Recognition of a Timema Sushi domain-containing protein by a helical minibinder

An arginine on a loop, flanked by glycine and alanine, is the most distinctive residue of this site on a Sushi domain-containing protein from Timema. It offers a partner both a charged tip and a hydrocarbon stem. All structures and binding effects described here are computed rather than measured.

Target sequence: MVRRDKAKSIECGFPAEIANGFYQLVNGTVSYLSKVVYSCEEGYEMAGRAQLLCDIDERWNGPPPRCLAVECEAPPSIPNGRFVASNNVTVAGTIIEYLCSTRGYKLVGPKQIVCLPSGLFDKKPPICKGIVHKL

Starting binder, 67 residues: MSELERQIASLRRFMRRVKRDMREEFARQMAAGNKKFTPENFEAEMRETEQRFQARIAALEAKLRAQ

Here is the predicted structure of the unmutated complex.
């Protein structure tokens, strides 16, 4: 669709802001053929196109991308123990806290592990080790 | 399994989830009549998203082979 307006009068307005991410205008402009580049915050992965172009119809040539939280696998279970998570879904930044549930067992290793932006936990889970009392 | 192997597996699993989410979002936006969501745009979005994941996976696979 071609309007009577000239290319320099075509403007797309500022691009939509996105959750957990940001954009930069390549040349600081929103006129015809201007480009926008989106980026996600640490711990998020982009779904969609990172770059959009201001087109002849005065709109950016596609929807903005989304930034989706990186997920870790389910927290590892430990024998004679359990965990509590800071978030229902194990995403980057989620803290997993372990405790021993069986009487006579002590936690050996880290009490907490954290889901990293890499999609891996920062540490191996602890173990619940049985204690033999010589009383 | 090594840390690199676990990281590659984690990326592949997450990529599948992201692609599923993108298909579901596309279906919702199509049903809502949002004209920014077209099959052509969706295919470009999917291709670019998958390419980013595959590039990261390939880099990790190269590191694994170099061990």
């Amino acid at each position: 669709m071609v309007r009577r307006d000239k290319a320099k009068s075509i403007e797309c307005g500022f691009p939509a802001e996105i959750a957990n991410g940001f954009y930069q205008l390549v040349n600081g402009t929103v006129s015809y053929l201007s480009k926008v580049v989106y980026s996600c915050e640490e711990g998020y992965e982009m779904a969609g196109r990172a770059q959009l172009l201001c087109d002849i119809d005065e709109r950016w040539n596609g929807p903005p991308p989304r930034c989706l939280a990186v997920e870790c696998e389910a927290p590892p279970s430990i024998p004679n123990g359990r965990f509590v998570a800071s978030n229902n879904v194990t995403v980057a930044g989620t803290i997993i806290e372990y405790l021993c549930s069986t009487r006579g067992y002590k936690l050996v290793g880290p009490k907490q592990i954290v889901c990293l932006p890499s999609g891996l936990f920062d540490k191996k889970p602890p173990i619940c080790k049985g204690i033999v009392h010589k009383l | 399994m090594s840390e690199l192997e676990r990281q590659i597996a984690s990326l592949r699993r997450f990529m599948r989830r992201v692609k599923r989410d993108m298909r579901e979002e596309f279906a919702r936006q199509m049903a809502a009549g949002n004209k920014k969501f077209t099959p052509e745009n969706f295919e470009a979005e999917m291709r670019e998203t998958e390419q980013r994941f595959q590039a990261r996976i390939a880099a990790l696979e190269a590191k694994l082979r170099a061990q």

The binder's second helix lies along that arginine, target R49, and the stretch leading back to target E45. Its first helix meets target A47, R66 to E71, and L120. Each candidate is made from the template, meaning the best design so far.

Candidate 1. The replacements are R to L at position 13, D to W at 21 and E to F at 48, and the predicted hold is far looser. In the template, binder D21 pairs with target R66, while binder E48 touches target R49 and hydrogen-bonds to the A50 backbone. Binder R13 only grazes the surface. The candidate cannot be placed reliably on the target, so no new contacts are available to explain the loss.

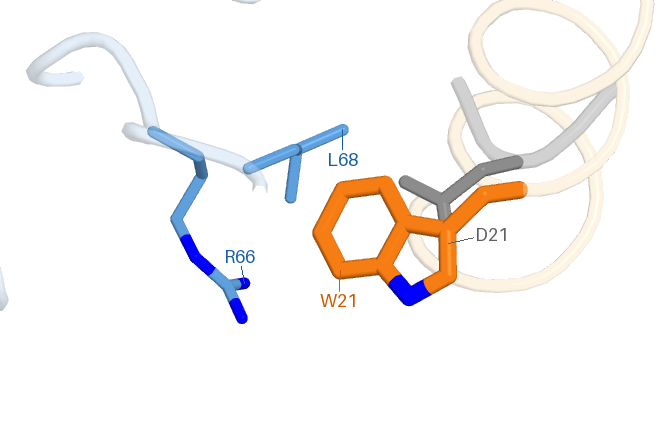
D to W at position 21 near target R66 and L68, with the old side chain gray, the new one orange and target residues blue. Throughout, dashed lines are the polar contacts of just the one model drawn; the description keeps to bonds found in a majority of the models.

Candidate 2. With E to Q at position 45, the binder is predicted to grip about as tightly. The glutamine still rests against target G48 and R49 but leaves P63, and binder N41 gains a hydrogen bond to the target N61 backbone. The charge at this second-helix position appears dispensable. The template stays.

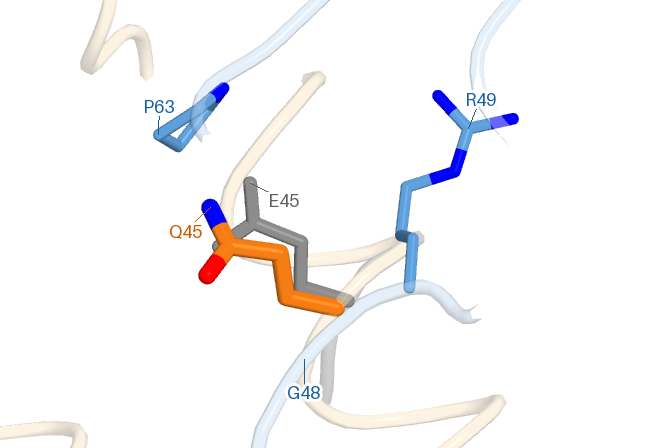
E to Q at binder position 45, with target G48, R49 and P63.

Candidate 3. F to A at position 37, A to M at 44 and E to L at 48 greatly reduce modelled engagement. None of the new side chains keeps a steady contact. Loop position 37 loses target P63, position 48 loses target R49 and A50, and binder T49 no longer bonds to the target G48 backbone. This broad retreat plausibly explains the result.

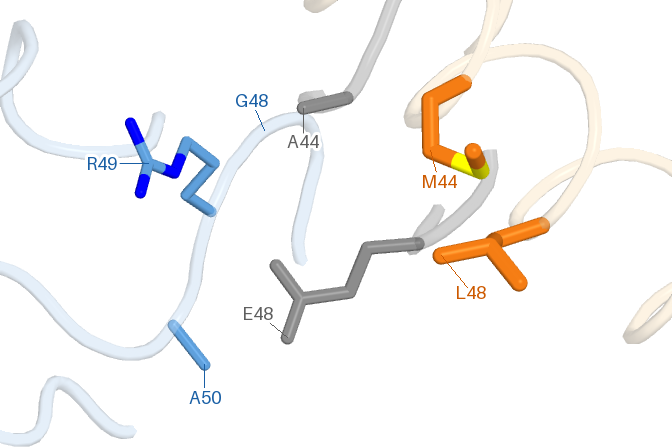
E to L at position 48 and A to M at 44, with target G48, R49 and A50.

Candidate 4. The replacement is A to L at position 44, and the predicted hold is tighter. Alanine scarcely reaches target R49 from the second helix, whereas leucine lies against it. The gain probably comes from covering the arginine's hydrocarbon stem. This candidate becomes the template.

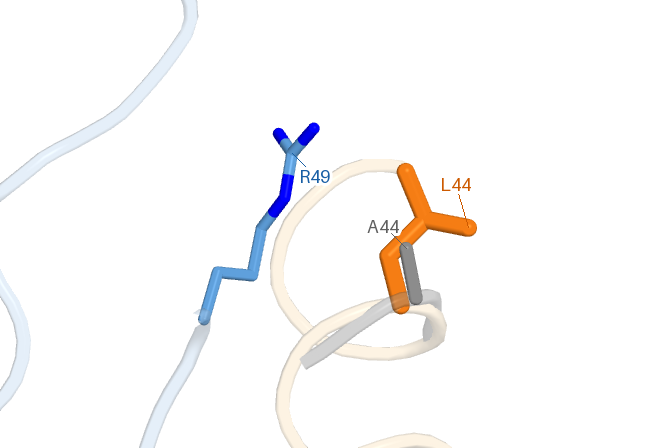
A to L at position 44, beside target R49.

Candidate 5. With K to R at position 35, the binder is expected to grip about as tightly. Neither side chain makes a lasting target contact from this loop, and the charge is conserved. The template keeps its lysine.

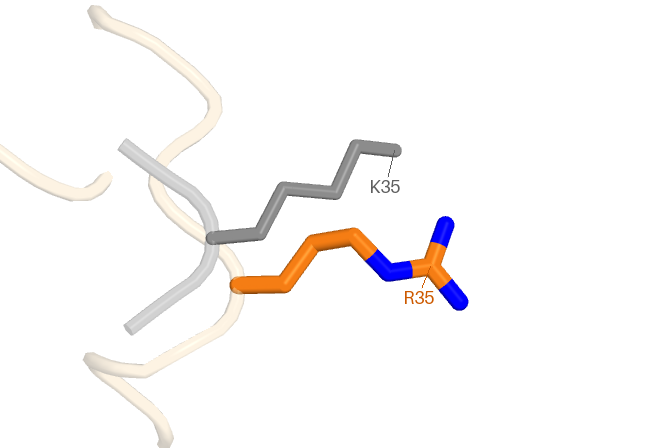
K to R at position 35, with no target residue near enough to draw.

Candidate 6. V to L at position 18, F to L at 37 and T to H at 49 sharply reduce computed engagement. Their respective contacts with target L68, P63 and G48 survive, and binder L18 and H49 both touch target A47. However, binder N41 and L44 lose target R49. Larger side chains near target A47 may disturb that neighboring fit, though no replacement is isolated. The set is dropped.

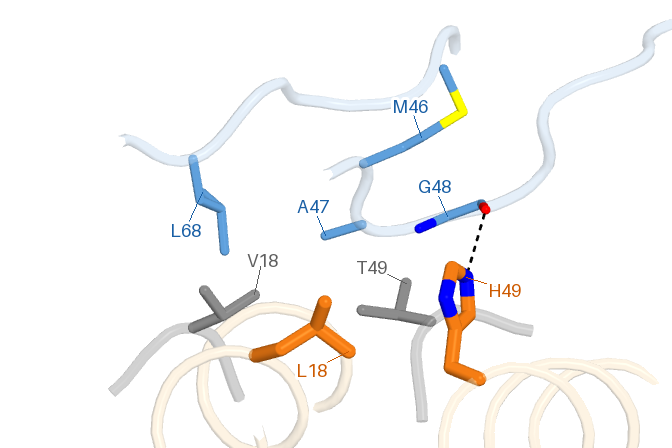
T to H at position 49 and V to L at 18, with target M46, A47, G48 and L68.

Candidate 7. The replacements are S to R at position 10, F to R at 14 and M to I at 22, and the predicted hold is neither tighter nor looser. Binder R10 trades a backbone bond at target G119 for contact with L120. Binder R14 gives up the ring's broad packing but forms a salt bridge with target E45 and bonds to the S118 backbone. Position 22 still meets target A47. Gains and losses may cancel, and the template stays.

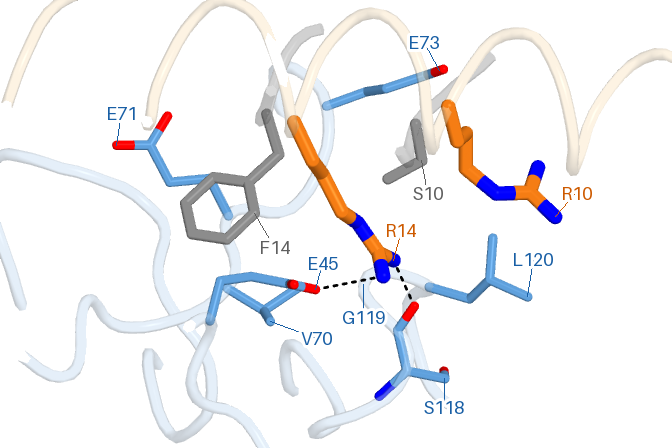
F to R at position 14 and S to R at 10, with target residues including E45, S118, G119 and L120.

Candidate 8. With E to R at position 25, the modelled grip is about as tight. Both side chains lie against target R66, although the new one brings like charges together. Charge seems to matter little at this first-helix position, and the glutamate is retained.

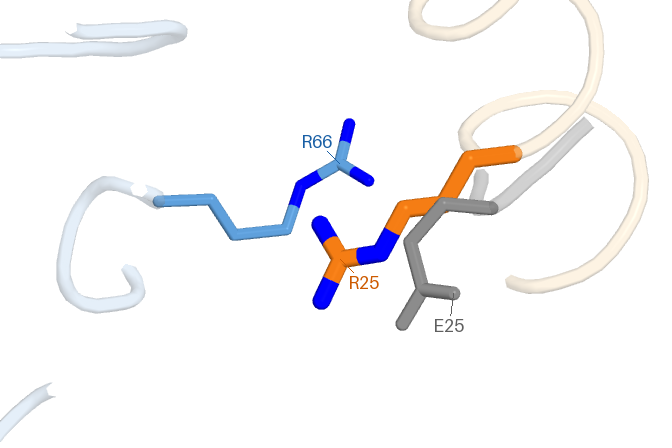
E to R at position 25, beside target R66.

Candidate 9. F to L at position 14 leaves predicted engagement comparable to the template's. Phenylalanine spans target E45 and L68 through E71, while leucine reaches only E45. The binder shifts, and its S10 and R17 gain backbone bonds to target S118 and A69, perhaps in compensation. The replacement is not adopted.

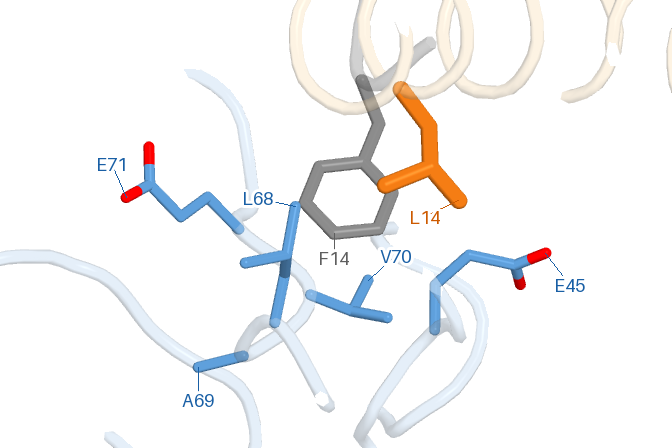
F to L at position 14, with target E45 and L68 through E71.

Candidate 10. The replacements are F to S at position 14, D to F at 21 and L to A at 44, and the computed hold is about the same. Serine gives up most of the ring's contacts, and alanine releases target R49. Binder F21 cannot form the old salt bridge but covers target A47, R66 and L68, while binder R6 and S10 reach target L120. The new packing may offset the losses. The template is unchanged.

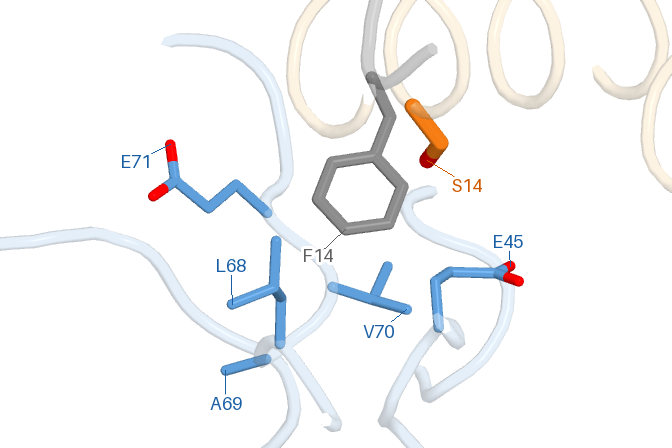
F to S at position 14, with target E45 and L68 through E71.

Candidate 11. With Q to Y at position 7, R to Y at 13 and R to Y at 56, the binder is predicted to grip far less tightly. Binder Y7 touches target S118 as well as L120, and binder Y13 brushes target E71. Position 56 loses its salt bridge to target E45, and hydrogen bonds to target R49 and A50 also disappear. The missing ion pair is a plausible but unproven cause. None is kept.

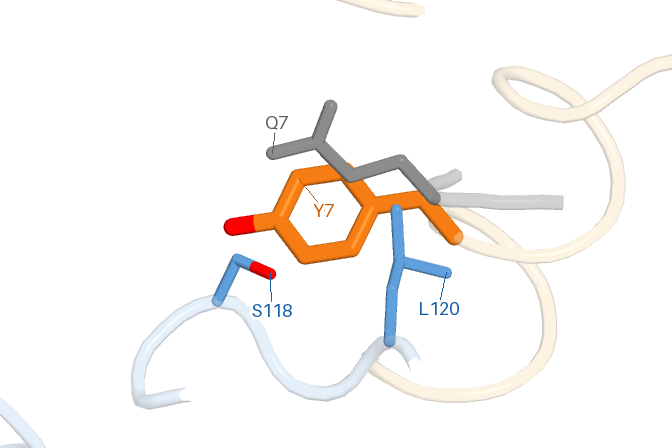
Q to Y at position 7, with target S118 and L120.

Candidate 12. S to A at position 10 leaves modelled engagement comparable. The hydrogen bond to the target G119 backbone goes, and binder R6 takes over from E3 against target L120. That bond seems to contribute little, but the template keeps serine.

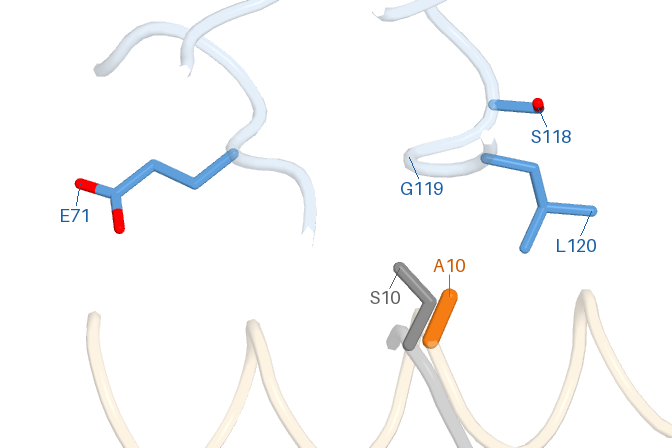
S to A at position 10, with target E71, S118, G119 and L120.

Candidate 13. The replacements are Q to E at position 7, F to S at 14 and E to D at 48, and the predicted hold is tighter. Binder E7 only skims target L120, as binder S14 does target E45 and V70. Binder D48 stays against target R49 without the glutamate's salt bridge or its bond to target A50. Meanwhile, binder R6 and S10 settle on target L120, and S10 bonds to the target S118 backbone. The first helix may sit better, since the replaced residues' own contacts do not explain the gain. All three enter the template.

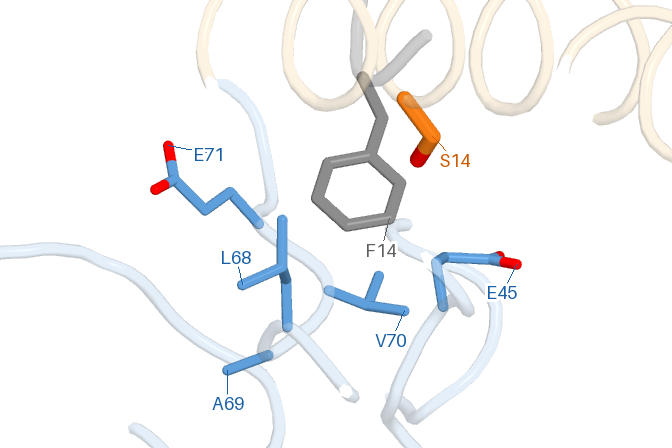
F to S at position 14, with target E45 and L68 through E71.

Candidate 14. With K to P at position 36, the expected grip is about as tight. The loop lysine has no steady partner, and proline only grazes target P63. Binder E45 gains contact with target P63, while binder N41 loses its bond to target R49. The exchange appears even, and the template stays.

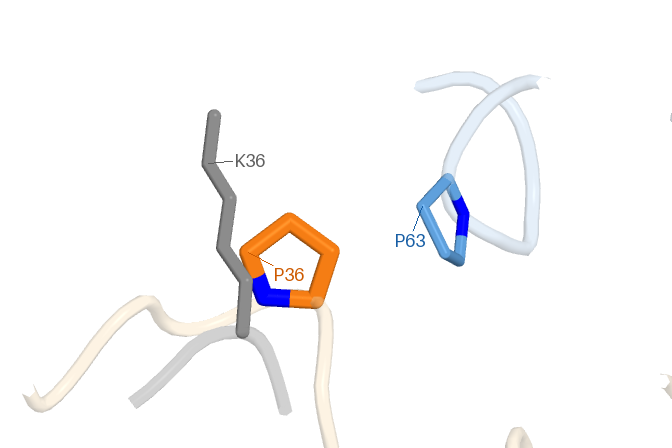
K to P at position 36, beside target P63.

Candidate 15. L to Q at position 11, V to F at 18 and D to I at 21 greatly reduce predicted engagement. Position 11 remains marginal to the interface. Binder F18 adds target E45 and M46 to valine's contacts, and binder I21 keeps target L68 but loses the R66 salt bridge. Binder S10 loses target S118 and L120, and binder E25 leaves target R66. The bulky ring may displace the first helix, although the other replacements could contribute. The set is dropped.

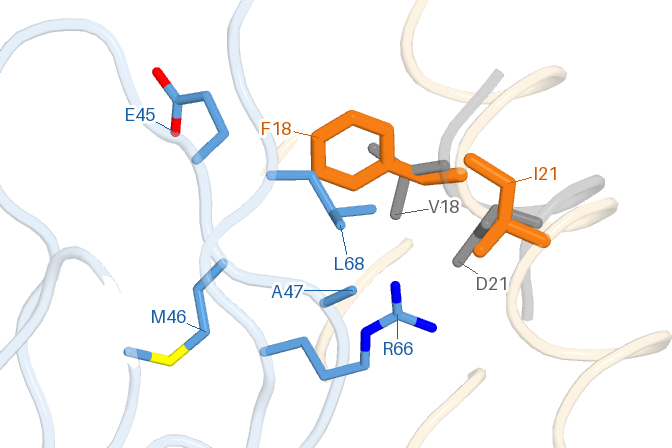
V to F at position 18 and D to I at 21, with target E45, M46, A47, R66 and L68.

Candidate 16. The replacement is K to R at position 35, now on the newer template, and the computed hold is neither tighter nor looser. Neither residue engages the target steadily. Binder K36 approaches the like charge of target R59 without evident cost, and the template stands.

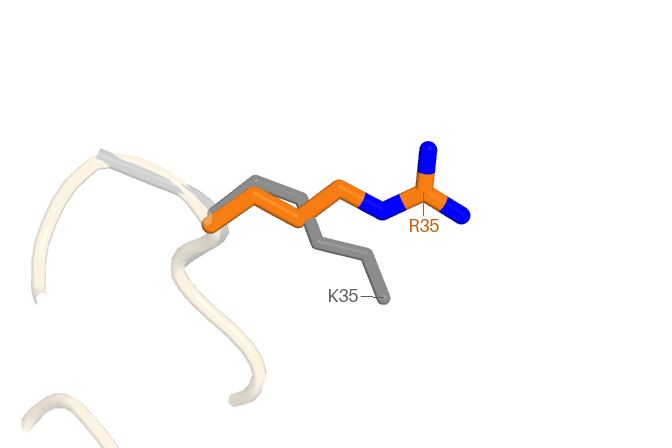
K to R at position 35, with no target residue near enough to draw.

The best design is candidate 13, predicted to bind far better than the start. It carries Q to E at position 7, F to S at 14, A to L at 44 and E to D at 48.

Final sequence: MSELEREIASLRRSMRRVKRDMREEFARQMAAGNKKFTPENFELEMRDTEQRFQARIAALEAKLRAQ

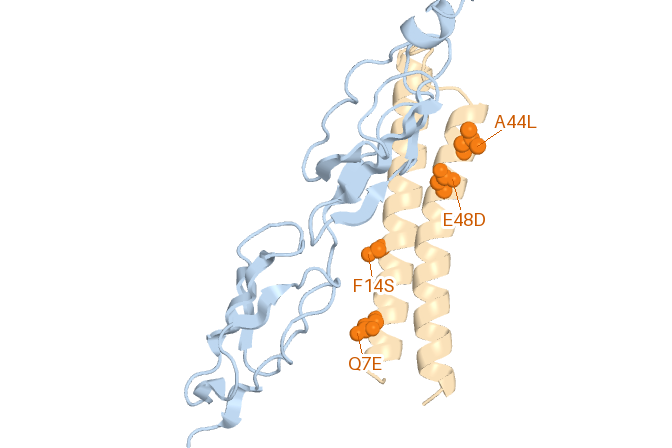
The final complex, with the target pale blue, the binder pale orange and side chains that differ from the start as orange spheres.

The predictions favor a second helix that surrounds target R49 with binder N41, L44, E45 and D48. Leucine at 44 is the only replacement to improve the design alone. On the same helix, binder T49 and R52 supply hydrogen bonds to the backbone around target G48, and binder R56 supplies a positive partner for target E45. On the first helix, the favored arrangement places a compact valine at 18 against target A47 and L68, binder D21 opposite target R66, arginines at 13 and 17 opposite target E73 and E71, and binder R6 and S10 on target L120. Position 14 needs no aromatic ring.

The predictions argue against enlarging position 18, putting a hydrophobic residue in place of the acid at 48, or removing the arginine at 56, though each warning rests on combined replacements. Overall, they favor nonpolar cover for target R49, with polar partners preserved around it and modest bulk at position 18.